Designing a minibinder against a DUF2283 domain

A tyrosine flanked by two aspartates marks the binding site on the target, a DUF2283 domain-containing protein from Candidatus Methanodesulfokores washburnensis. The binder is an 86-residue miniprotein. All structures and binding effects here are computed, and none has been tested by experiment.

Target sequence: MVQKTDTLLKIDVEGLLRTIEERYRINIPRKVVMMDYDEETGSLFIKFMHEDIAEGEPTEDGLVIFHFSRNGDIVAVEITDISLL

Starting binder: SVYYEKSSTVKFGNDVTFTITAPYAIDAVLLKDKNRWMGFAAGEEEFTANGKEFTIRVEREGNTLIVTIEHDGETKEERFDLPPEQ

Backbone model:
């Protein structure tokens, strides 16, 4: 749970990324260029490169969407609700 | 070291207002739009807010962050003088 003020700065992004890597057995980049957090839904979008997203692949449990470039690189991860991880 | 958050407000037309915050800790800027928090590191990105597409550019020159937001030919620039790093 994150406090309302400076909400994005208080999110443990590294912890979330490590959890995703372990749960879904995938390697995730660590250079972050953009993040987008919606405090009403708990949705957090984390982008690692400026390239366009070509396709998204949701996980079977619906908790995460992996967004890929045309070349198959992970451009972003989208967490449906950070409180569920 | 002690760092202070600095904020500025930019408007596009009559109906879109962003609060821009330049927190030292992440070396980035925060844009707040309603219940949505967006963080941008140095570089250029596109984003959508209130059904409109924007481009943001964040540049650091010494202890100054230069934030440029553009929509439909309208450009707003804000500068944040940050304390020196310790």
């Amino acid at each position: 749970m994150v406090q309302k003020t400076d909400t994005l700065l208080k999110i443990d992004v590294e912890g979330l990324l490590r959890t995703i890597e372990e749960r879904y057995r995938i390697n995730i980049p660590r250079k972050v260029v953009m993040m987008d957090y919606d405090e009403e839904t708990g949705s957090l979008f984390i982008k690692f490169m400026h390239e366009d997203i070509a396709e998204g692949e949701p996980t079977e449990d619906g908790l995460v969407i992996f967004h890929f470039s045309r070349n198959g690189d992970i451009v972003a991860v989208e967490i449906t609700d950070i409180s569920l991880l | 070291s002690v760092y202070y958050e600095k904020s500025s407000t930019v408007k596009f037309g009559n109906d879109v207002t962003f609060t821009i915050t330049a927190p030292y800790a992440i070396d980035a800027v925060l844009l707040k739009d309603k219940n949505r928090w967006m963080g941008f590191a140095a570089g250029e990105e596109e984003f959508t807010a209130n059904g409109k597409e924007f481009t943001i550019r964040v540049e650091r020159e010494g202890n100054t962050l230069i934030v440029t937001i553009e929509h439909d030919g309208e450009t707003k620039e804000e500068r944040f003088d940050l304390p020196p790093e310790q």

At the start, the binder's fourth strand pairs backbone to backbone with the target strand running from Val33 to that tyrosine, Tyr37. The binder's third strand meets a target helix at Leu8 and Leu9, while its fifth reaches target Lys47 and His50. Every mutation is in the binder, and each design is built on and compared with the reference, the best design so far.

1. Q: Will the target be bound less tightly after A42L?
A: No, more tightly, by prediction, so this becomes the reference. Alanine and leucine at this loop position both only graze target His50, leaving the gain unexplained by contacts.

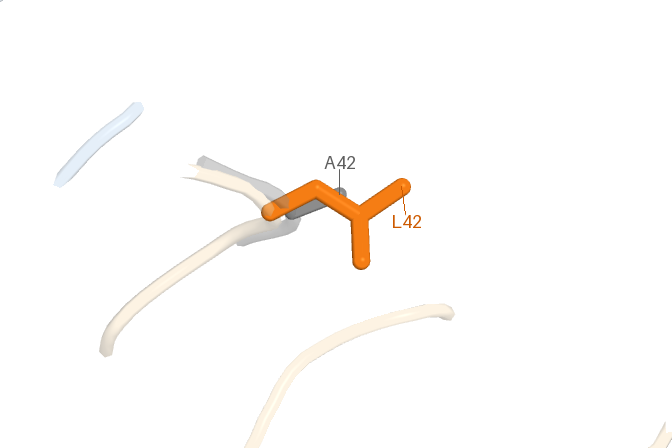
A42L has no target residue near enough to draw; in all close-ups, old side chains are gray, new ones orange and target residues blue. Dashes in these pictures mark polar contacts in a single prediction; only those that persist from model to model count as bonds in the text.

2. Q: What impact does R36V have on binding strength?
A: Predicted strength decreases sharply, and the reference stays. Arg36, in the fourth strand, lies against target Asp36 and forms a salt bridge with it. With valine, the model finds no reliable placement for the binder, suggesting that this acidic patch needs a long, positive partner.

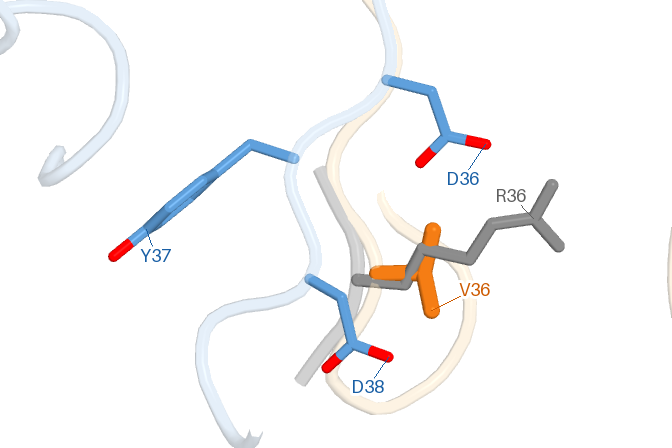
R36V is shown with target Asp36, Tyr37 and Asp38.

3. Q: Does the L30I variant bind better or worse than the reference?
A: Better; predicted binding improves, and Ile30 is kept. In the third strand, leucine touches target Asp6, Leu8 and Leu9, whereas isoleucine touches just the leucines. Its branched shape favors strands and may suit this greasy helix surface.

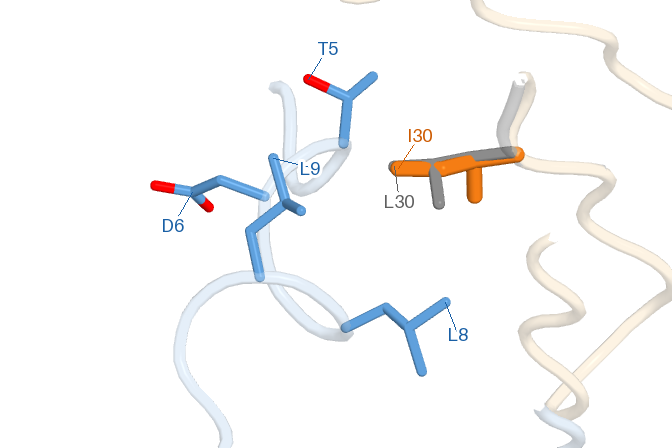
L30I is shown with target Thr5, Asp6, Leu8 and Leu9.

4. Q: Do I30M and M38K together do anything to binding?
A: Yes, they weaken it greatly in the prediction, and both are dropped. Met30 holds target Leu9 but loses Leu8. Lys38, in the fourth strand, adds a salt bridge to methionine's contact with target Asp36, and binder Arg36 gains one with target Asp38. Poorer helix packing may outweigh these bridges, but neither mutation is tested alone.

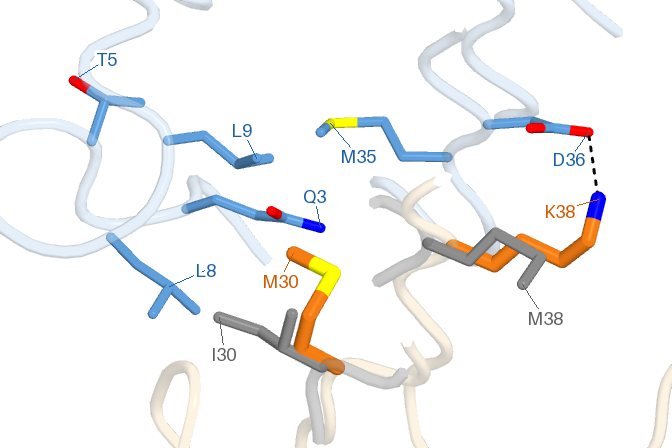
I30M and M38K are shown with target residues including Leu8, Leu9 and Asp36.

5. Q: Is the combination of K32R, W37V and G39F an upgrade?
A: Yes, a predicted upgrade, and all three carry forward. Unlike lysine, Arg32 in the third strand engages the target, touching Thr5 and forming a salt bridge with Glu39. In the fourth strand, Val37 gives up much of tryptophan's helix contact but retains target Leu8 and the backbone bond to Tyr37. Phe39 preserves glycine's backbone bond and adds a ring against target Val32, Met34 and Met35. Binder Ile30 loses target Leu8. Covering the hydrophobic patch plausibly helps, though the credit cannot be divided.

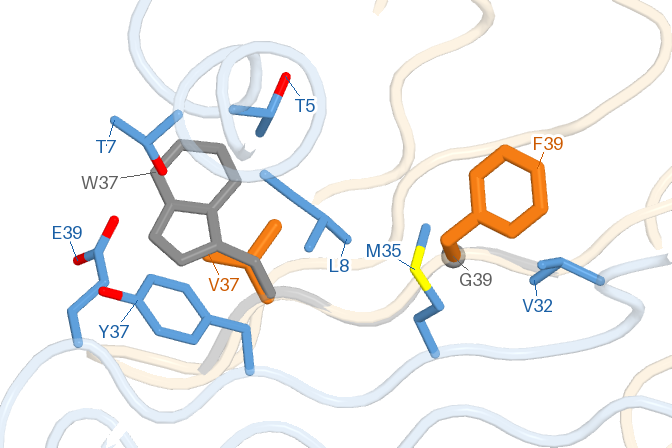
W37V and G39F are shown with target residues including Leu8, Val32, Met35 and Tyr37.

6. Q: Will the target be bound less tightly after E45M?
A: No, about equally tightly in the model, so Glu45 stays. This fifth-strand glutamate forms a salt bridge with target Lys47 and a hydrogen bond with His50. Methionine loses both, and binder Glu44 loses its bond to His50, but added packing on target Val33 may compensate.

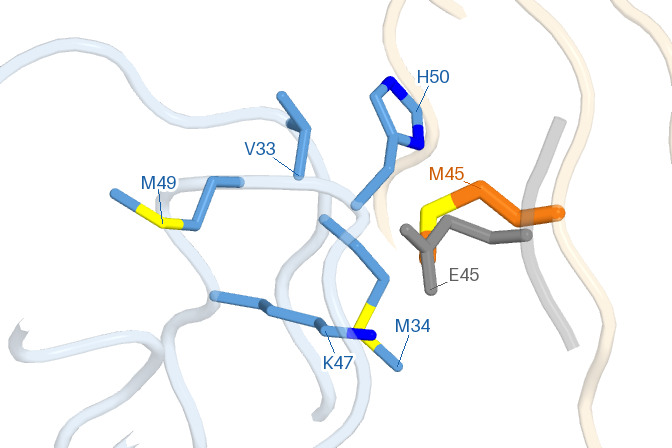
E45M is shown with target Val33, Met34, Lys47, Met49 and His50.

7. Q: What impact does N35V have on binding strength?
A: Computed strength decreases steeply, and Asn35 stays. This loop residue makes a backbone bond with target Glu39 and a hydrogen bond with Glu40. The valine variant has no dependable bound arrangement. Valine lacks a polar side chain and may also fit the turn poorly.

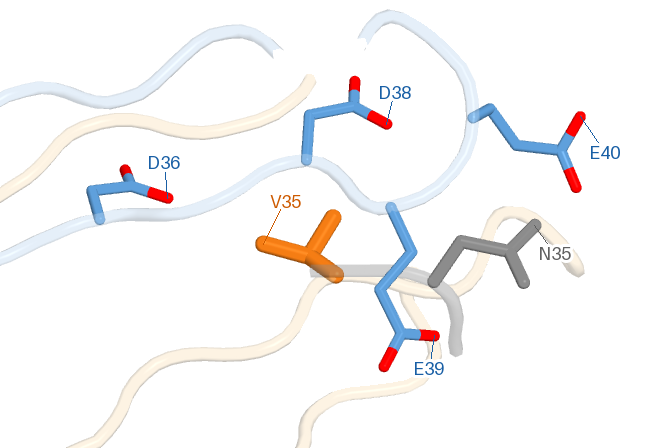
N35V, laid onto the earlier design's pose, is shown with target Asp36, Asp38, Glu39 and Glu40.

8. Q: Does the variant with R32F and F40Y bind better or worse than the reference?
A: Worse; predicted binding drops, and neither is kept. Phe32 lies against target Lys4 and Thr5 but cannot make arginine's salt bridge with Glu39. Tyr40, in the fourth strand, meets target Met34 as phenylalanine does. Binder Pro23 and Ile30 both lose target Leu9, so the cost may involve helix packing as well as charge.

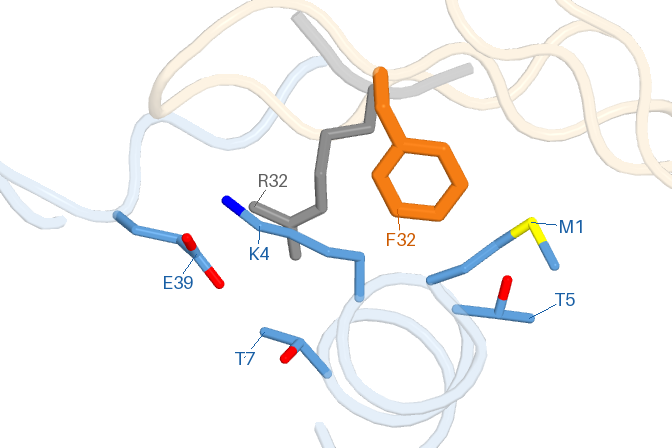
R32F is shown with target residues including Lys4, Thr5 and Glu39.

9. Q: Do E5L, R32G and E45L together do anything to binding?
A: Yes, they are expected to weaken it, so the reference stands. Glu5, in the first strand, only skims the target, and leucine makes no lasting contact. Gly32 gives up arginine's contacts with target Thr5 and Glu39. Leu45 still touches target Met34 and His50 but loses Lys47. Since E45M is tolerated, position 32 is a reasonable but unproven suspect.

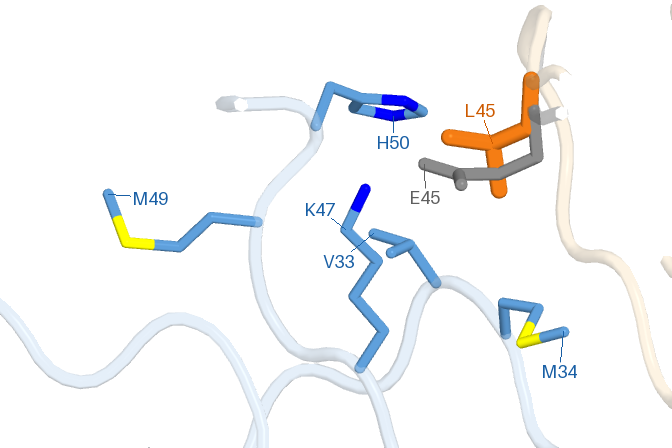
E45L is shown with target Val33, Met34, Lys47, Met49 and His50.

10. Q: Is E44D an upgrade?
A: No, more of a sidegrade by prediction, and it is not adopted. This fifth-strand residue bonds to target His50 through its backbone, which the shorter aspartate does too.

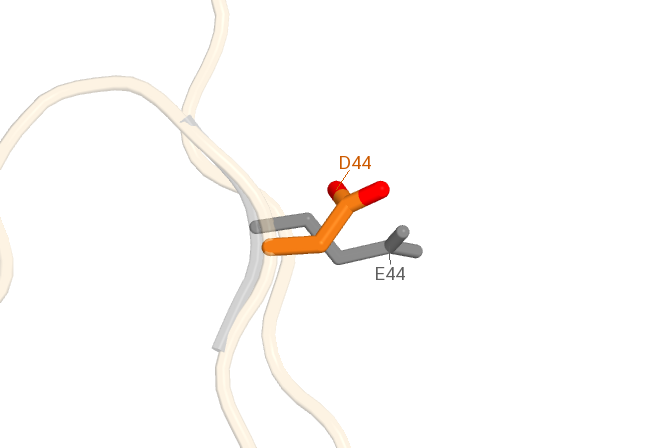
E44D is shown, with no target residue close enough to draw.

11. Q: Will the target be bound less tightly after E44L?
A: No, the prediction is about equally tightly, and Glu44 remains. The backbone bond to target His50 survives with a hydrophobic side chain, suggesting that the charge here contributes little.

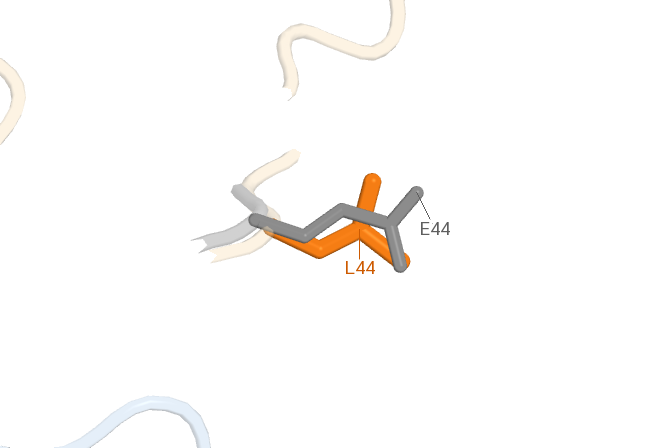
E44L is shown without target residues, as none lies near enough.

12. Q: What impact does G43S have on binding strength?
A: Modelled strength decreases greatly, so Gly43 stays. This loop glycine only brushes target His50, and serine makes no stable contact. Nearby, binder Glu44 loses its bond to His50 and Glu45 its packing on target Lys47. Glycine may permit a backbone shape that positions these neighbors.

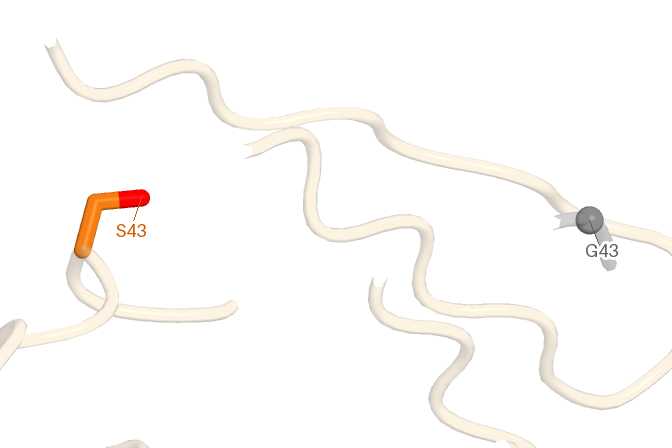
G43S is shown with the old binder laid onto the new pose and no target residue within drawing range.

13. Q: Does the variant with S8R and D33Y bind better or worse than the reference?
A: Better; predicted binding improves, and both join the reference. Neither position, in the first and third strands respectively, holds the target before or after. Binder Arg36 gains contact with target Asp38. A more positive net charge might suit the acidic site, but the contacts offer no clear explanation.

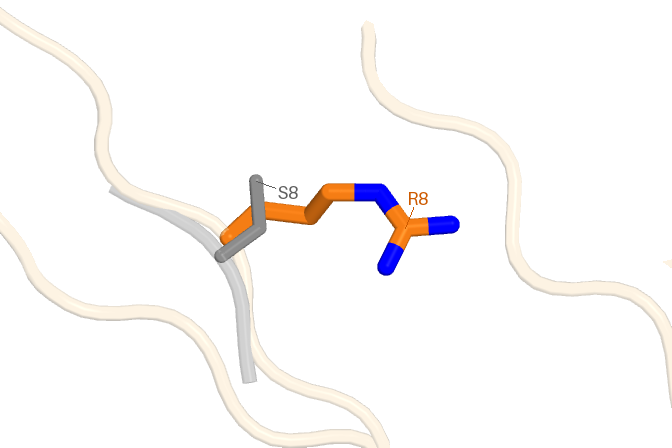
S8R is shown, with no target residue near enough to include.

14. Q: Do R36K, M38R and E45F together do anything to binding?
A: Not really; the set is predicted to be neutral and is left behind. Lys36 preserves the salt bridge with target Asp36, and Arg38 adds its own. Phe45 trades target Lys47 for packing on Val33, while hydrogen bonds to His50 disappear. Gains and losses may cancel.

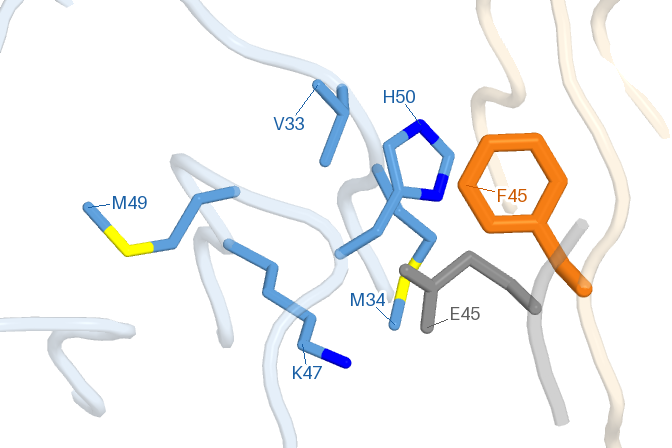
E45F is shown with target Val33, Met34, Lys47, Met49 and His50.

15. Q: Is the combination of R32W, F39W and E45Q an upgrade?
A: No, a predicted downgrade, and none is retained. Arg32 now sits against target Thr5 and the like-charged Lys4; tryptophan touches Met1 and Lys4 instead. Trp39 adds target Val33 to phenylalanine's contacts, and Gln45 reduces the salt bridge with target Lys47 to a hydrogen bond. Binder Leu42 loses a backbone bond to target His50. The larger rings may fit less well, but no cause is isolated.

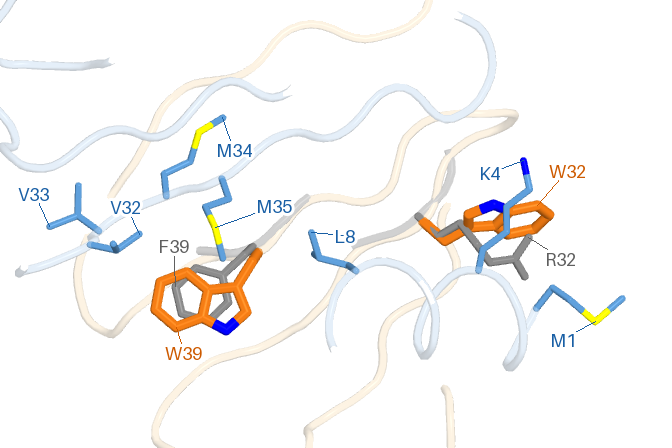
F39W and R32W are shown with target residues including Met1, Lys4, Val32, Val33, Met34 and Met35.

16. Q: Will the target be bound less tightly after V37N?
A: No, about equally tightly as computed, so Val37 stays. Asparagine keeps the contact with target Leu8 and the backbone bond to Tyr37, and swaps packing on Glu39 for a hydrogen bond. The strand pairing seems to matter more here than side-chain polarity.

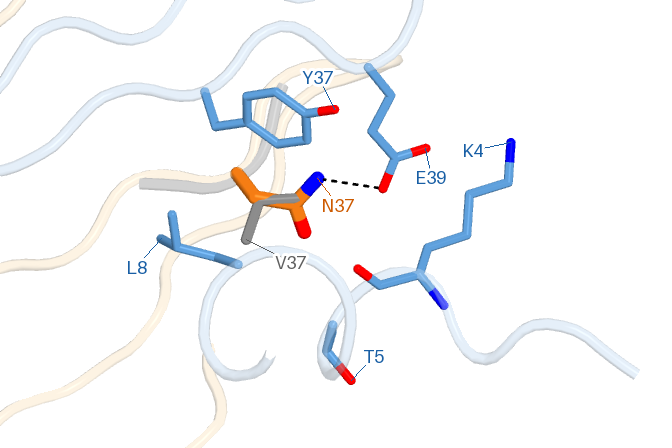
V37N is shown with target Lys4, Thr5, Leu8, Tyr37 and Glu39.

17. Q: What impact do R36E and E44I together have on binding strength?
A: Predicted strength decreases drastically, and both are discarded. No trustworthy complex emerges. Glu36 would put a negative charge beside target Asp36 and Asp38, where arginine is complementary. Because position 44 tolerates other replacements and R36V is damaging alone, the charge reversal is the likelier cause.

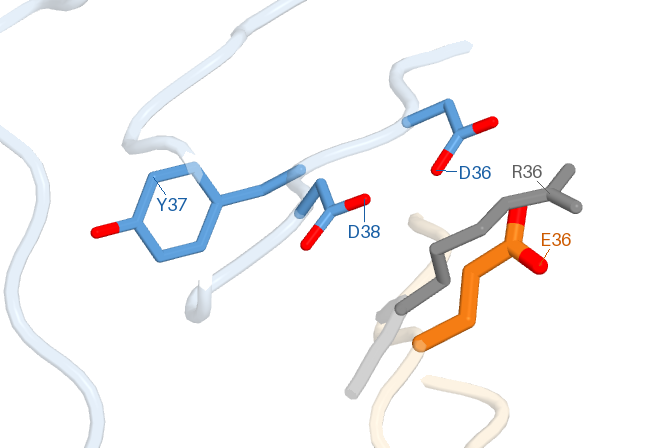
R36E is shown with target Asp36, Tyr37 and Asp38.

18. Q: Does the F40R variant bind better or worse than the reference?
A: Much worse; predicted binding drops steeply, and Phe40 stays. Arginine still touches target Met34 and adds a hydrogen bond to the Met35 backbone and a salt bridge with Asp36, while binder Glu44 loses its bond to target His50. The new bonds apparently cannot replace a hydrophobic ring against methionine.

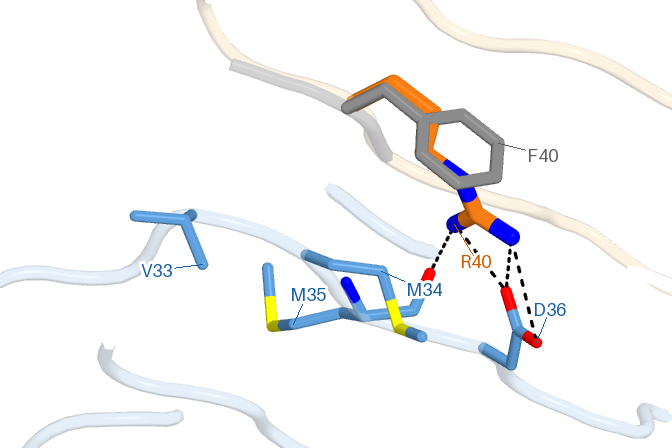
F40R is shown with target Val33, Met34, Met35 and Asp36.

19. Q: Does I56V do anything to binding at all?
A: Not really; it is neutral in the prediction, and Ile56 stays. Neither side chain at this sixth-strand position has sustained contact with the target.

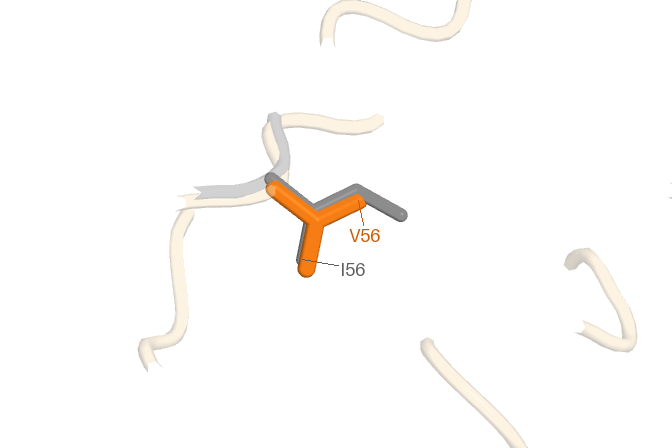
I56V is shown, with no target residue close enough to appear.

The best design overall is design 13, carrying S8R, L30I, K32R, D33Y, W37V, G39F and A42L. It is predicted to bind far better than the starting binder, and its modelled interface is confident.

Final binder: SVYYEKSRTVKFGNDVTFTITAPYAIDAVILRYKNRVMFFALGEEEFTANGKEFTIRVEREGNTLIVTIEHDGETKEERFDLPPEQ

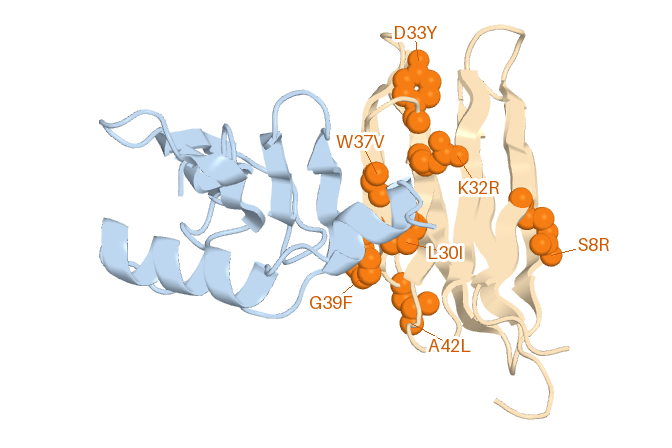
The final complex shows the target in pale blue, the binder in pale orange and side chains that differ from the start as orange spheres.

The predictions favor a binder that pairs its backbone with the target's strand through positions 37, 39 and 41. On the acidic side, they favor Asn35 beside target Glu39 and Glu40, and a positive residue at 36 facing target Asp36. On the hydrophobic side, they favor Phe40 against target Met34 and Ile30 against the helix. Phe39 and Arg32 belong to the favored set too, although neither is tested alone. Gly43 appears to support the contacts around target His50.

Binder positions 37, 44 and 45 tolerate both polar and hydrophobic side chains. The changes to avoid, by these predictions, are valine at 35, valine or an acid at 36, arginine at 40 and serine at 43. Extra salt bridges to target Asp36 bring no predicted gain in any design that adds them.